Varying a nanobody against a cyanobacterial DUF4926 protein

The starting design was a 124-residue nanobody modeled against a DUF4926 domain-containing protein from Cyanobacteriota.

Target sequence: MSQIKEYDVVALTENVQAIHKETGQPILLQRGQVGTVVMVFDREAFLIDFSDSKGTTYAMETLPASKLMHLIYEPTEYAK

Starting design: EVQLVESGGGVVQPGGSLRLSCAASGFTLRLATMYWYRQAAGIERELIASIYPNGDTSYVDSVKGRFTISRDNSENTMYLQMNSLRAEDTGLYYCAAKTVVFGPDGSVDVLYYWGQGTLVTVSS

A model of the two together, with the target as the first chain:
Amino acid sequence: MSQIKEYDVVALTENVQAIHKETGQPILLQRGQVGTVVMVFDREAFLIDFSDSKGTTYAMETLPASKLMHLIYEPTEYAK
Amino acid sequence: EVQLVESGGGVVQPGGSLRLSCAASGFTLRLATMYWYRQAAGIERELIASIYPNGDTSYVDSVKGRFTISRDNSENTMYLQMNSLRAEDTGLYYCAAKTVVFGPDGSVDVLYYWGQGTLVTVSS
């Protein structure tokens, strides 16, 4: 759970004020906004790439683990 | 005791070049997103270039292909190379930083810092 690593997919756990990468204007990223980890800083902070449906990055923000939820797609295998 | 100090501004002819520097102290550039803004007389300050901790850059359309943002983490300094300067590039140029600070209680804050500006004049 606390093992967010490079290239993990994450969601915001709270709203975050950001700067739009292309326009430079303030934008609000919302709880539930999905991004990808592109850099890890000492296991406590992460650079997150927020891209639109066409793959164009609209924001890139450094965020603490406490504001991120690692998204898990595959179930863990269990013995019966 | 964080400081950003710009230098390299001056008077230049249209078509000329300048290189601006932004020396940082009191924090490391490694974790920061760094920005260049400019402000012409009577106009609001506008973002013109950004460089992210992973090395990615962004530019507004009016400077793309003419300006290059870069940084040297070993010198804790950011640069703006300005080529093919035009009269409309005249203005006060500021560097800015957005960085994270880790508190002793494990808290993480995002802090913004601004320099004082360096003047660029492109005389026609």

Residues are numbered sequentially along each chain, without an antibody scheme. The binder's CDR1 loop set Leu31 against target Phe41 and paired Arg30 with target Asp42. In CDR2, Pro53 lay on the target's Met39, Phe41 and Leu47, while Tyr52, Thr57 and Ser58 gathered around target Lys21. CDR3 formed a salt bridge from Lys98 to target Glu61 and spread Val100, Phe102 and Val108 over the target's Glu44, Ala45, Thr62 and Pro64.

All structures and outcomes here came from computational prediction, and none was measured. Each trial was compared with the reference, the best design up to that point.

1. The modeled complex suggested that swapping Leu111 to Tyr left binding about the same. Neither side chain made steady contact with the target from this CDR3 position, and the starting design remained the reference.

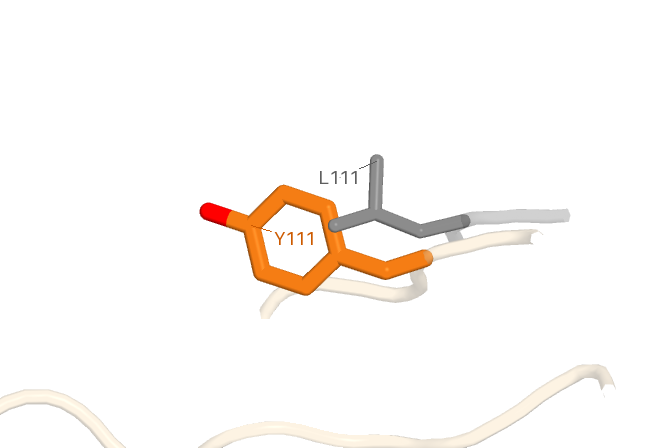
Leu111 to Tyr, with the old side chain gray and the new one orange; target residues, blue in other close-ups, are too distant to appear. In every panel, a dashed line is a polar contact in that particular model; the discussion ignores those that don't recur across predictions.

2. The Leu31 to Tyr mutant was expected to bind more avidly, and it became the reference. Both residues rested against target Phe41. An aromatic ring may suit that neighbor better than leucine does, although no new contact appeared.

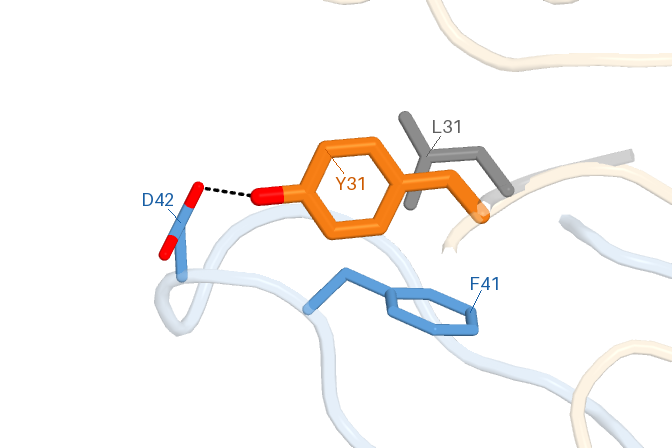
Leu31 to Tyr beside target Phe41 and Asp42.

3. When Thr57 to Gln and Lys98 to Thr were introduced together, predicted binding declined. The salt bridge from position 98 to target Glu61 became a hydrogen bond, and positions 57 and 58 lost contacts with target Lys21. New hydrogen bonds from binder Tyr37 and Tyr112 to the target backbone apparently did not compensate. Neither swap could be blamed alone, and both were dropped.

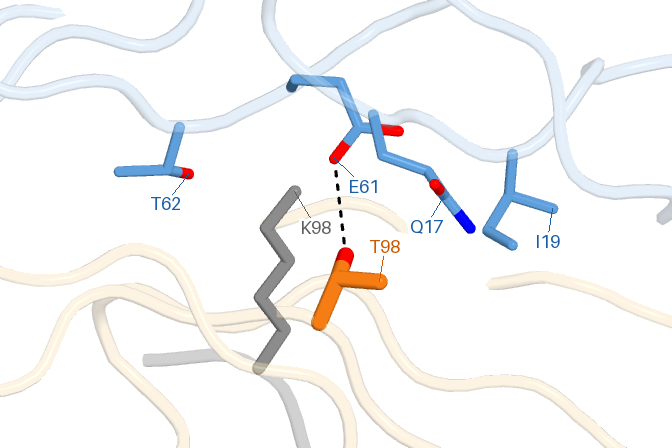
Lys98 to Thr among target Gln17, Ile19, Glu61 and Thr62.

4. The Pro53 to Met variant was predicted to bind far less tightly than the reference. Methionine reached the same hydrophobic target residues, but binder Thr57 lost its backbone hydrogen bond to target Lys21, and binder Phe102 left target Ala45. Proline's compact, rigid ring may have helped seat CDR2.

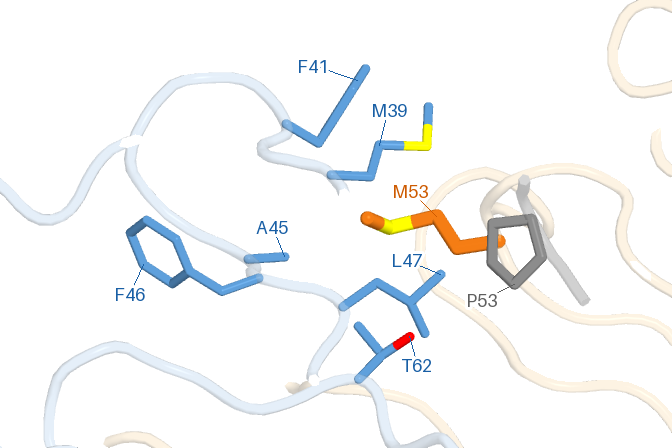
Pro53 to Met against target Met39, Phe41 and Leu47.

5. Modeling suggested that Leu29 to Phe tightened binding, and the swap was kept. Neither residue touched the target steadily. Elsewhere, binder Lys98 gained a hydrogen bond to the backbone of target Gln17, and binder Tyr112 settled against target Ile19. The benefit was probably indirect, perhaps through the shape of CDR1.

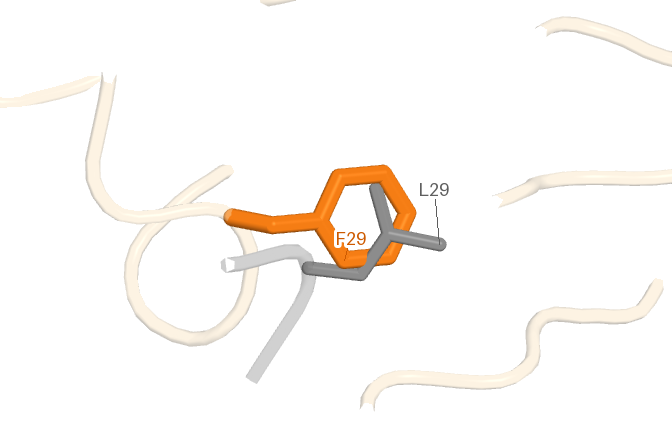
Leu29 to Phe, with no target residue near enough to draw.

6. The Asp56 to Trp mutant was expected to bind less avidly than the reference. Aspartate had only grazed target Lys21 and Met60, whereas tryptophan pressed on both and on the target's Thr57. Those added contacts did not explain the decline, though removing a negative charge near a lysine may have mattered.

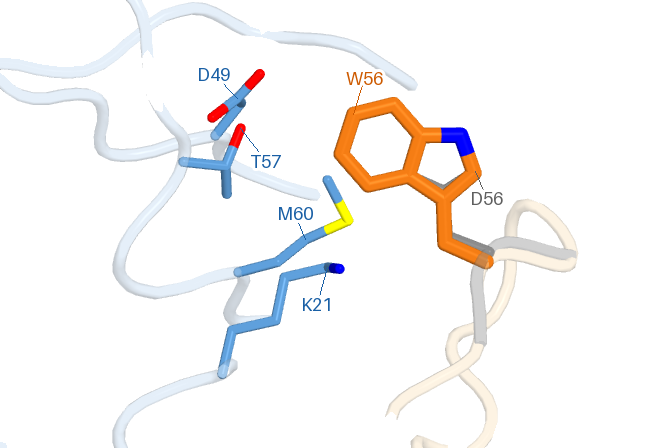
Asp56 to Trp near target Lys21, Asp49, Thr57 and Met60.

7. With Phe102 to Lys in the reference, computed binding declined. A salt bridge replaced the ring's packing against target Glu44, and binder Val100 and Val110 gained contacts with target Ala45 and Leu63, respectively. A charge pair must compete with water, and here it seemed worth less than the aromatic surface.

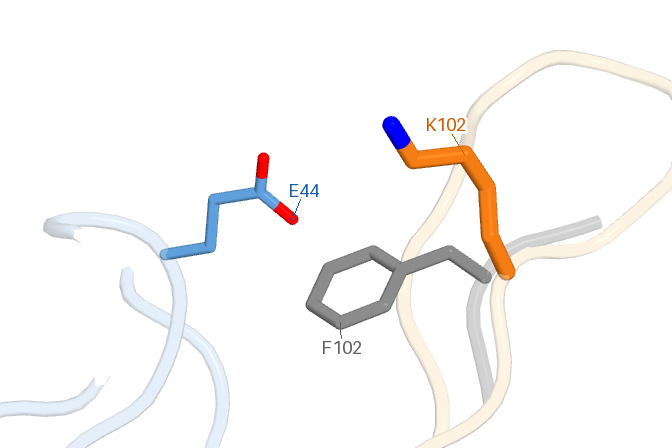
Phe102 to Lys next to target Glu44.

8. The Tyr31 to Leu variant was predicted to bind far less tightly. In the reference, Tyr31 now lay against target Phe41, Glu44 and Ala45, hydrogen-bonded to Asp42 and Glu44, and made a backbone hydrogen bond with Thr62. Leucine kept only Phe41, suggesting that this site rewarded a ring with a polar tip. Tyrosine stayed.

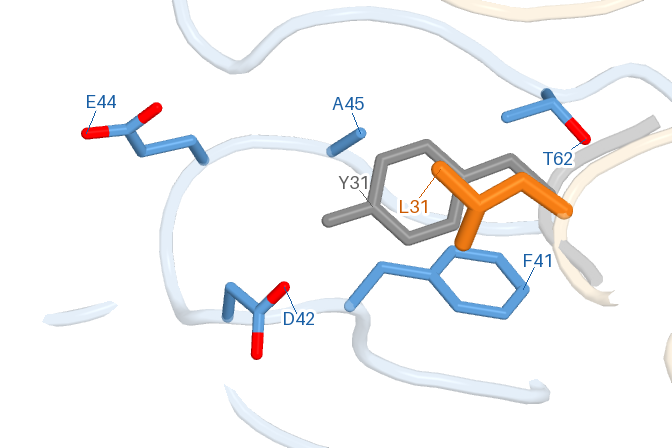
Tyr31 to Leu among target Phe41, Asp42, Glu44, Ala45 and Thr62.

9. The model suggested that Arg30 to Tyr with Val100 to Lys loosened binding greatly. Position 30 traded its salt bridge to target Asp42 for contact with Met39 and Phe41. Position 100 left target Thr62, Leu63 and Pro64 for Ala45. Placing a charge on that largely nonpolar patch may have been costly, but the swaps were not tested separately.

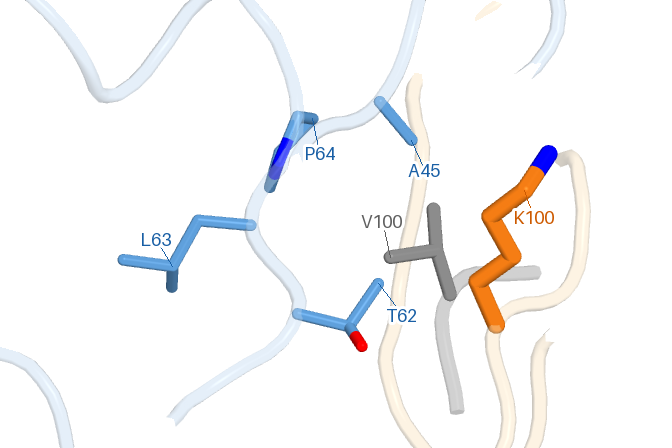
Val100 to Lys by target Ala45, Thr62, Leu63 and Pro64.

10. The Arg30 to His mutant was expected to bind much as the reference did, and it was not adopted. Histidine gave up the salt bridge to target Asp42 and leaned on Phe41, so that charge pair seemed replaceable.

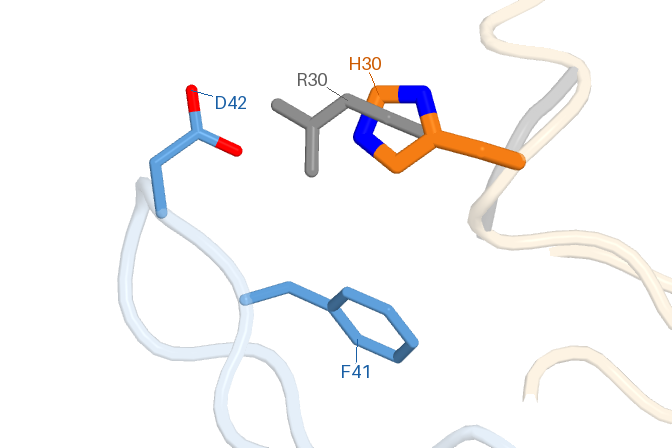
Arg30 to His beside target Phe41 and Asp42.

11. When Pro53 to Trp was introduced, predicted binding fell sharply. Proline had sat against target Phe41 and Leu47, but the variant could not be placed reliably, leaving its contacts unknown. Tryptophan was plausibly too bulky for the site.

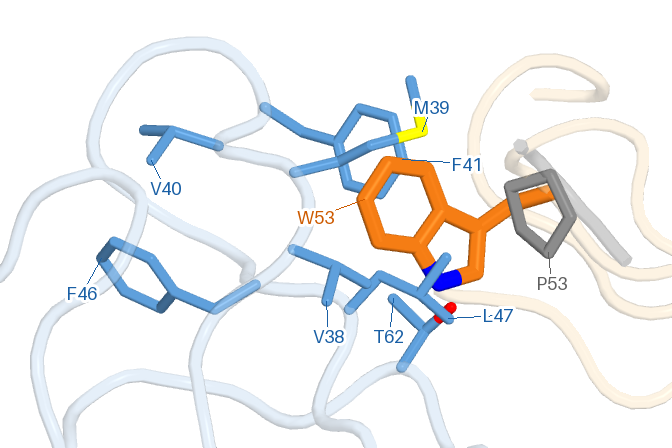
Pro53 to Trp, laid onto the earlier design's pose, near target Met39, Phe41 and Leu47.

12. The variant combining Tyr52 to Glu and Phe102 to Glu was computed to bind far less tightly. The new glutamates formed salt bridges with target Lys21 and Arg43, respectively, but ring packing against target Lys21 and Glu44 disappeared, as did binder Lys98's bond to target Gln17. Charge pairs again seemed poor substitutes for rings, though each swap's share was unknown.

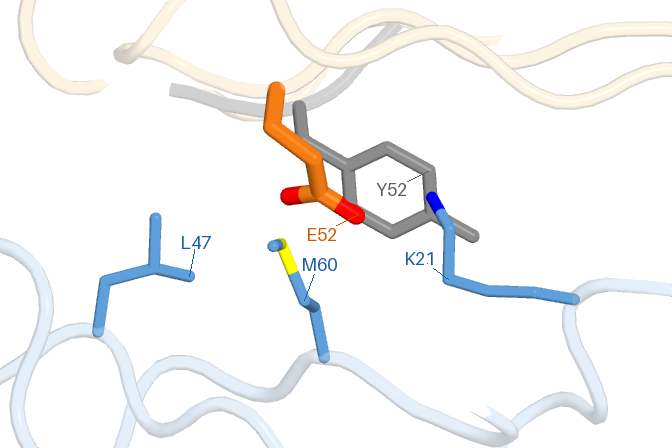
Tyr52 to Glu with target Lys21, Leu47 and Met60.

13. The modeled complex suggested that Pro53 to Met with Thr57 to Gln loosened binding greatly. Position 53 kept target Phe41 but exchanged target Leu47 for Met39, while either residue at 57 only brushed target Lys21. The result echoed the earlier methionine trial without ruling out a cost from glutamine.

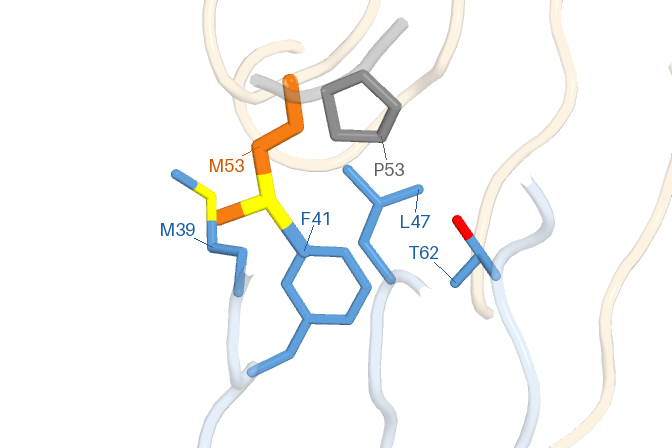
Pro53 to Met amid target Met39, Phe41, Leu47 and Thr62.

14. The Tyr52 to Lys mutant was expected to bind far less avidly. Lysine stayed on target Met60 and hydrogen-bonded to its backbone, but left target Lys21, perhaps repelled by the like charge. The binder shifted, gaining contacts that included a salt bridge from its Asp56 to target Lys21. Its Arg30, Tyr31 and Lys98 lost polar links to target Asp42, Thr62 and Gln17, respectively.

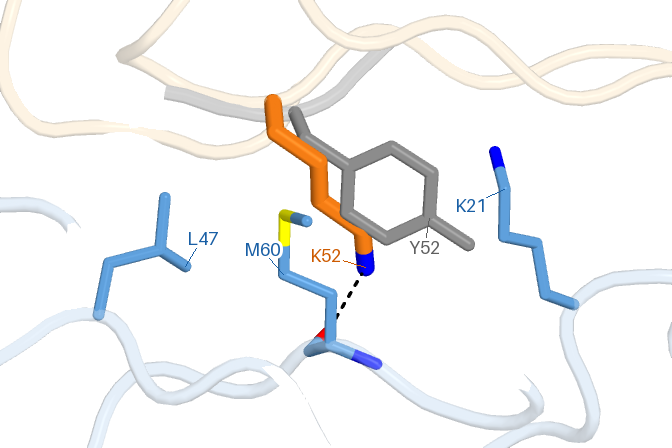
Tyr52 to Lys near target Lys21, Leu47 and Met60.

15. When Arg30 to Ile was introduced, predicted binding held about steady, and the reference stood. Isoleucine lost the salt bridge to target Asp42 and scarcely reached Phe41, further evidence that the bridge contributed little.

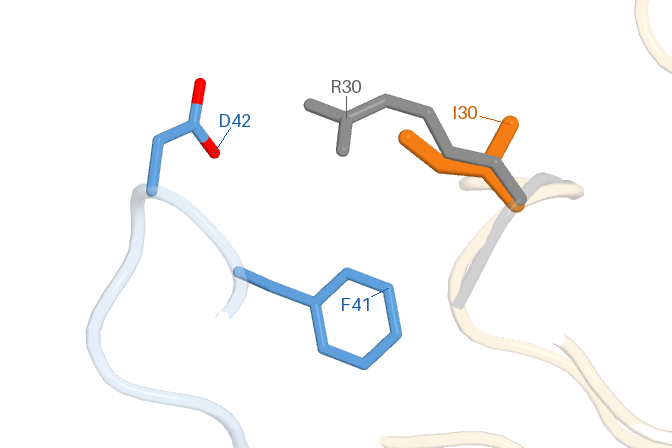
Arg30 to Ile alongside target Phe41 and Asp42.

16. The Phe102 to Tyr variant was predicted to bind about as tightly as the reference, and it was not kept. The ring moved from target Glu44 to Asp42 and Arg43, hydrogen-bonding to the Asp42 backbone. Extra packing by binder Tyr31, Pro53 and Val100 may have offset lost hydrogen bonds to target Thr62 and Gln17.

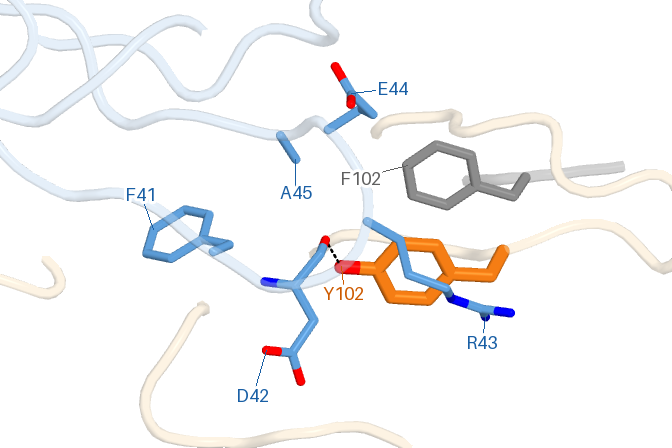
Phe102 to Tyr along target Phe41 through Ala45.

17. Modeling suggested that Val100 to Pro with Val108 to Ala tightened binding, and both joined the reference. Position 100 kept target Thr62 and moved from Leu63 and Pro64 to Phe41 and Ala45. Position 108 kept target Pro64 and added Glu44. A stiffer, trimmer CDR3 may have fitted more closely, but neither swap could take sole credit.

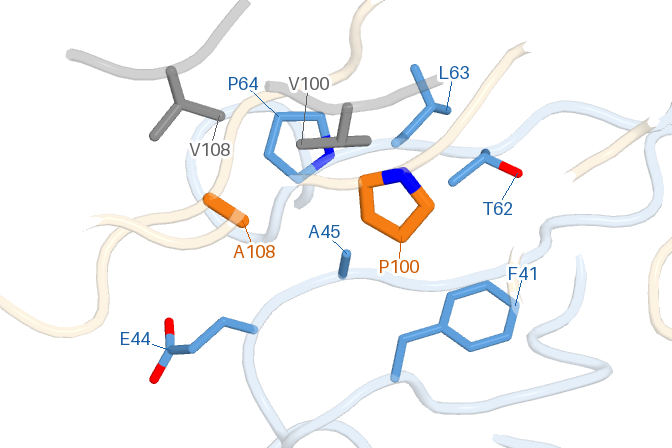
Val100 to Pro and Val108 to Ala over target Phe41, Glu44, Ala45, Thr62 and Pro64.

18. The Ala108 to Met mutant was expected to bind far less avidly. Methionine stretched over target Thr62, Leu63 and Pro64 but lost Glu44, and binder Phe102 moved from target Glu44 to Arg43. The longer side chain may have pushed the loop out of place.

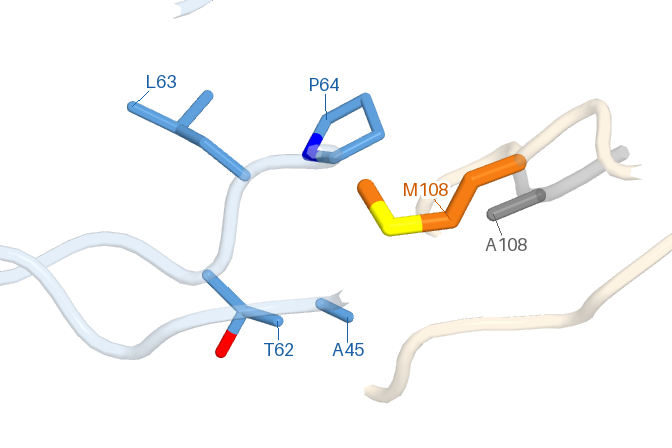
Ala108 to Met, with the old binder laid onto the new pose, near target Ala45, Thr62, Leu63 and Pro64.

The best design came from trial 17 and carried Leu29 to Phe, Leu31 to Tyr, Val100 to Pro and Val108 to Ala. Its interface was modeled confidently, and its predicted binding was far better than the starting design's.

Final design: EVQLVESGGGVVQPGGSLRLSCAASGFTFRYATMYWYRQAAGIERELIASIYPNGDTSYVDSVKGRFTISRDNSENTMYLQMNSLRAEDTGLYYCAAKTPVFGPDGSADVLYYWGQGTLVTVSS

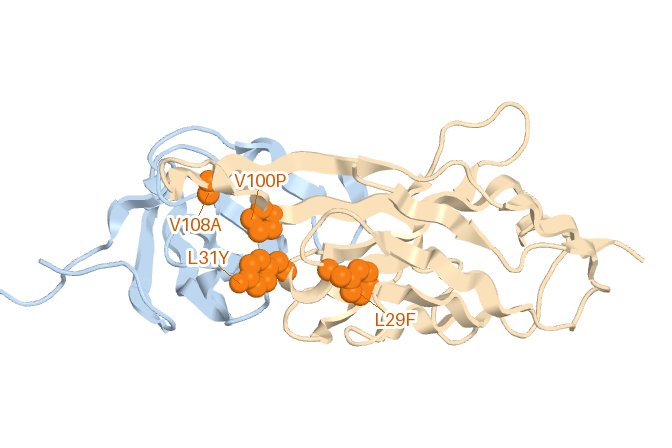
The final complex, with the target pale blue, the binder pale orange and side chains that differ from the start as orange spheres.

The predictions favored a binder that surrounded target Phe41 with rings: Tyr31, Pro53, Pro100 and Phe102. On the binder, position 31 did best as tyrosine, which also hydrogen-bonded to target Asp42, and 53 as a compact proline. Position 102 accepted phenylalanine or tyrosine, while 52 preferred tyrosine against target Lys21 and Met60. Proline at 100 was favored together with a small residue at 108, and phenylalanine at 29 helped from outside the interface. Binder Ser58 and Lys98 retained polar links to target Lys21 and Glu61, though neither was tested alone, and position 30 tolerated histidine or isoleucine.

The predictions argued against bulky residues at binder positions 53, 56 and 108, and against charges in place of the rings at 52 and 102, even where a new salt bridge formed.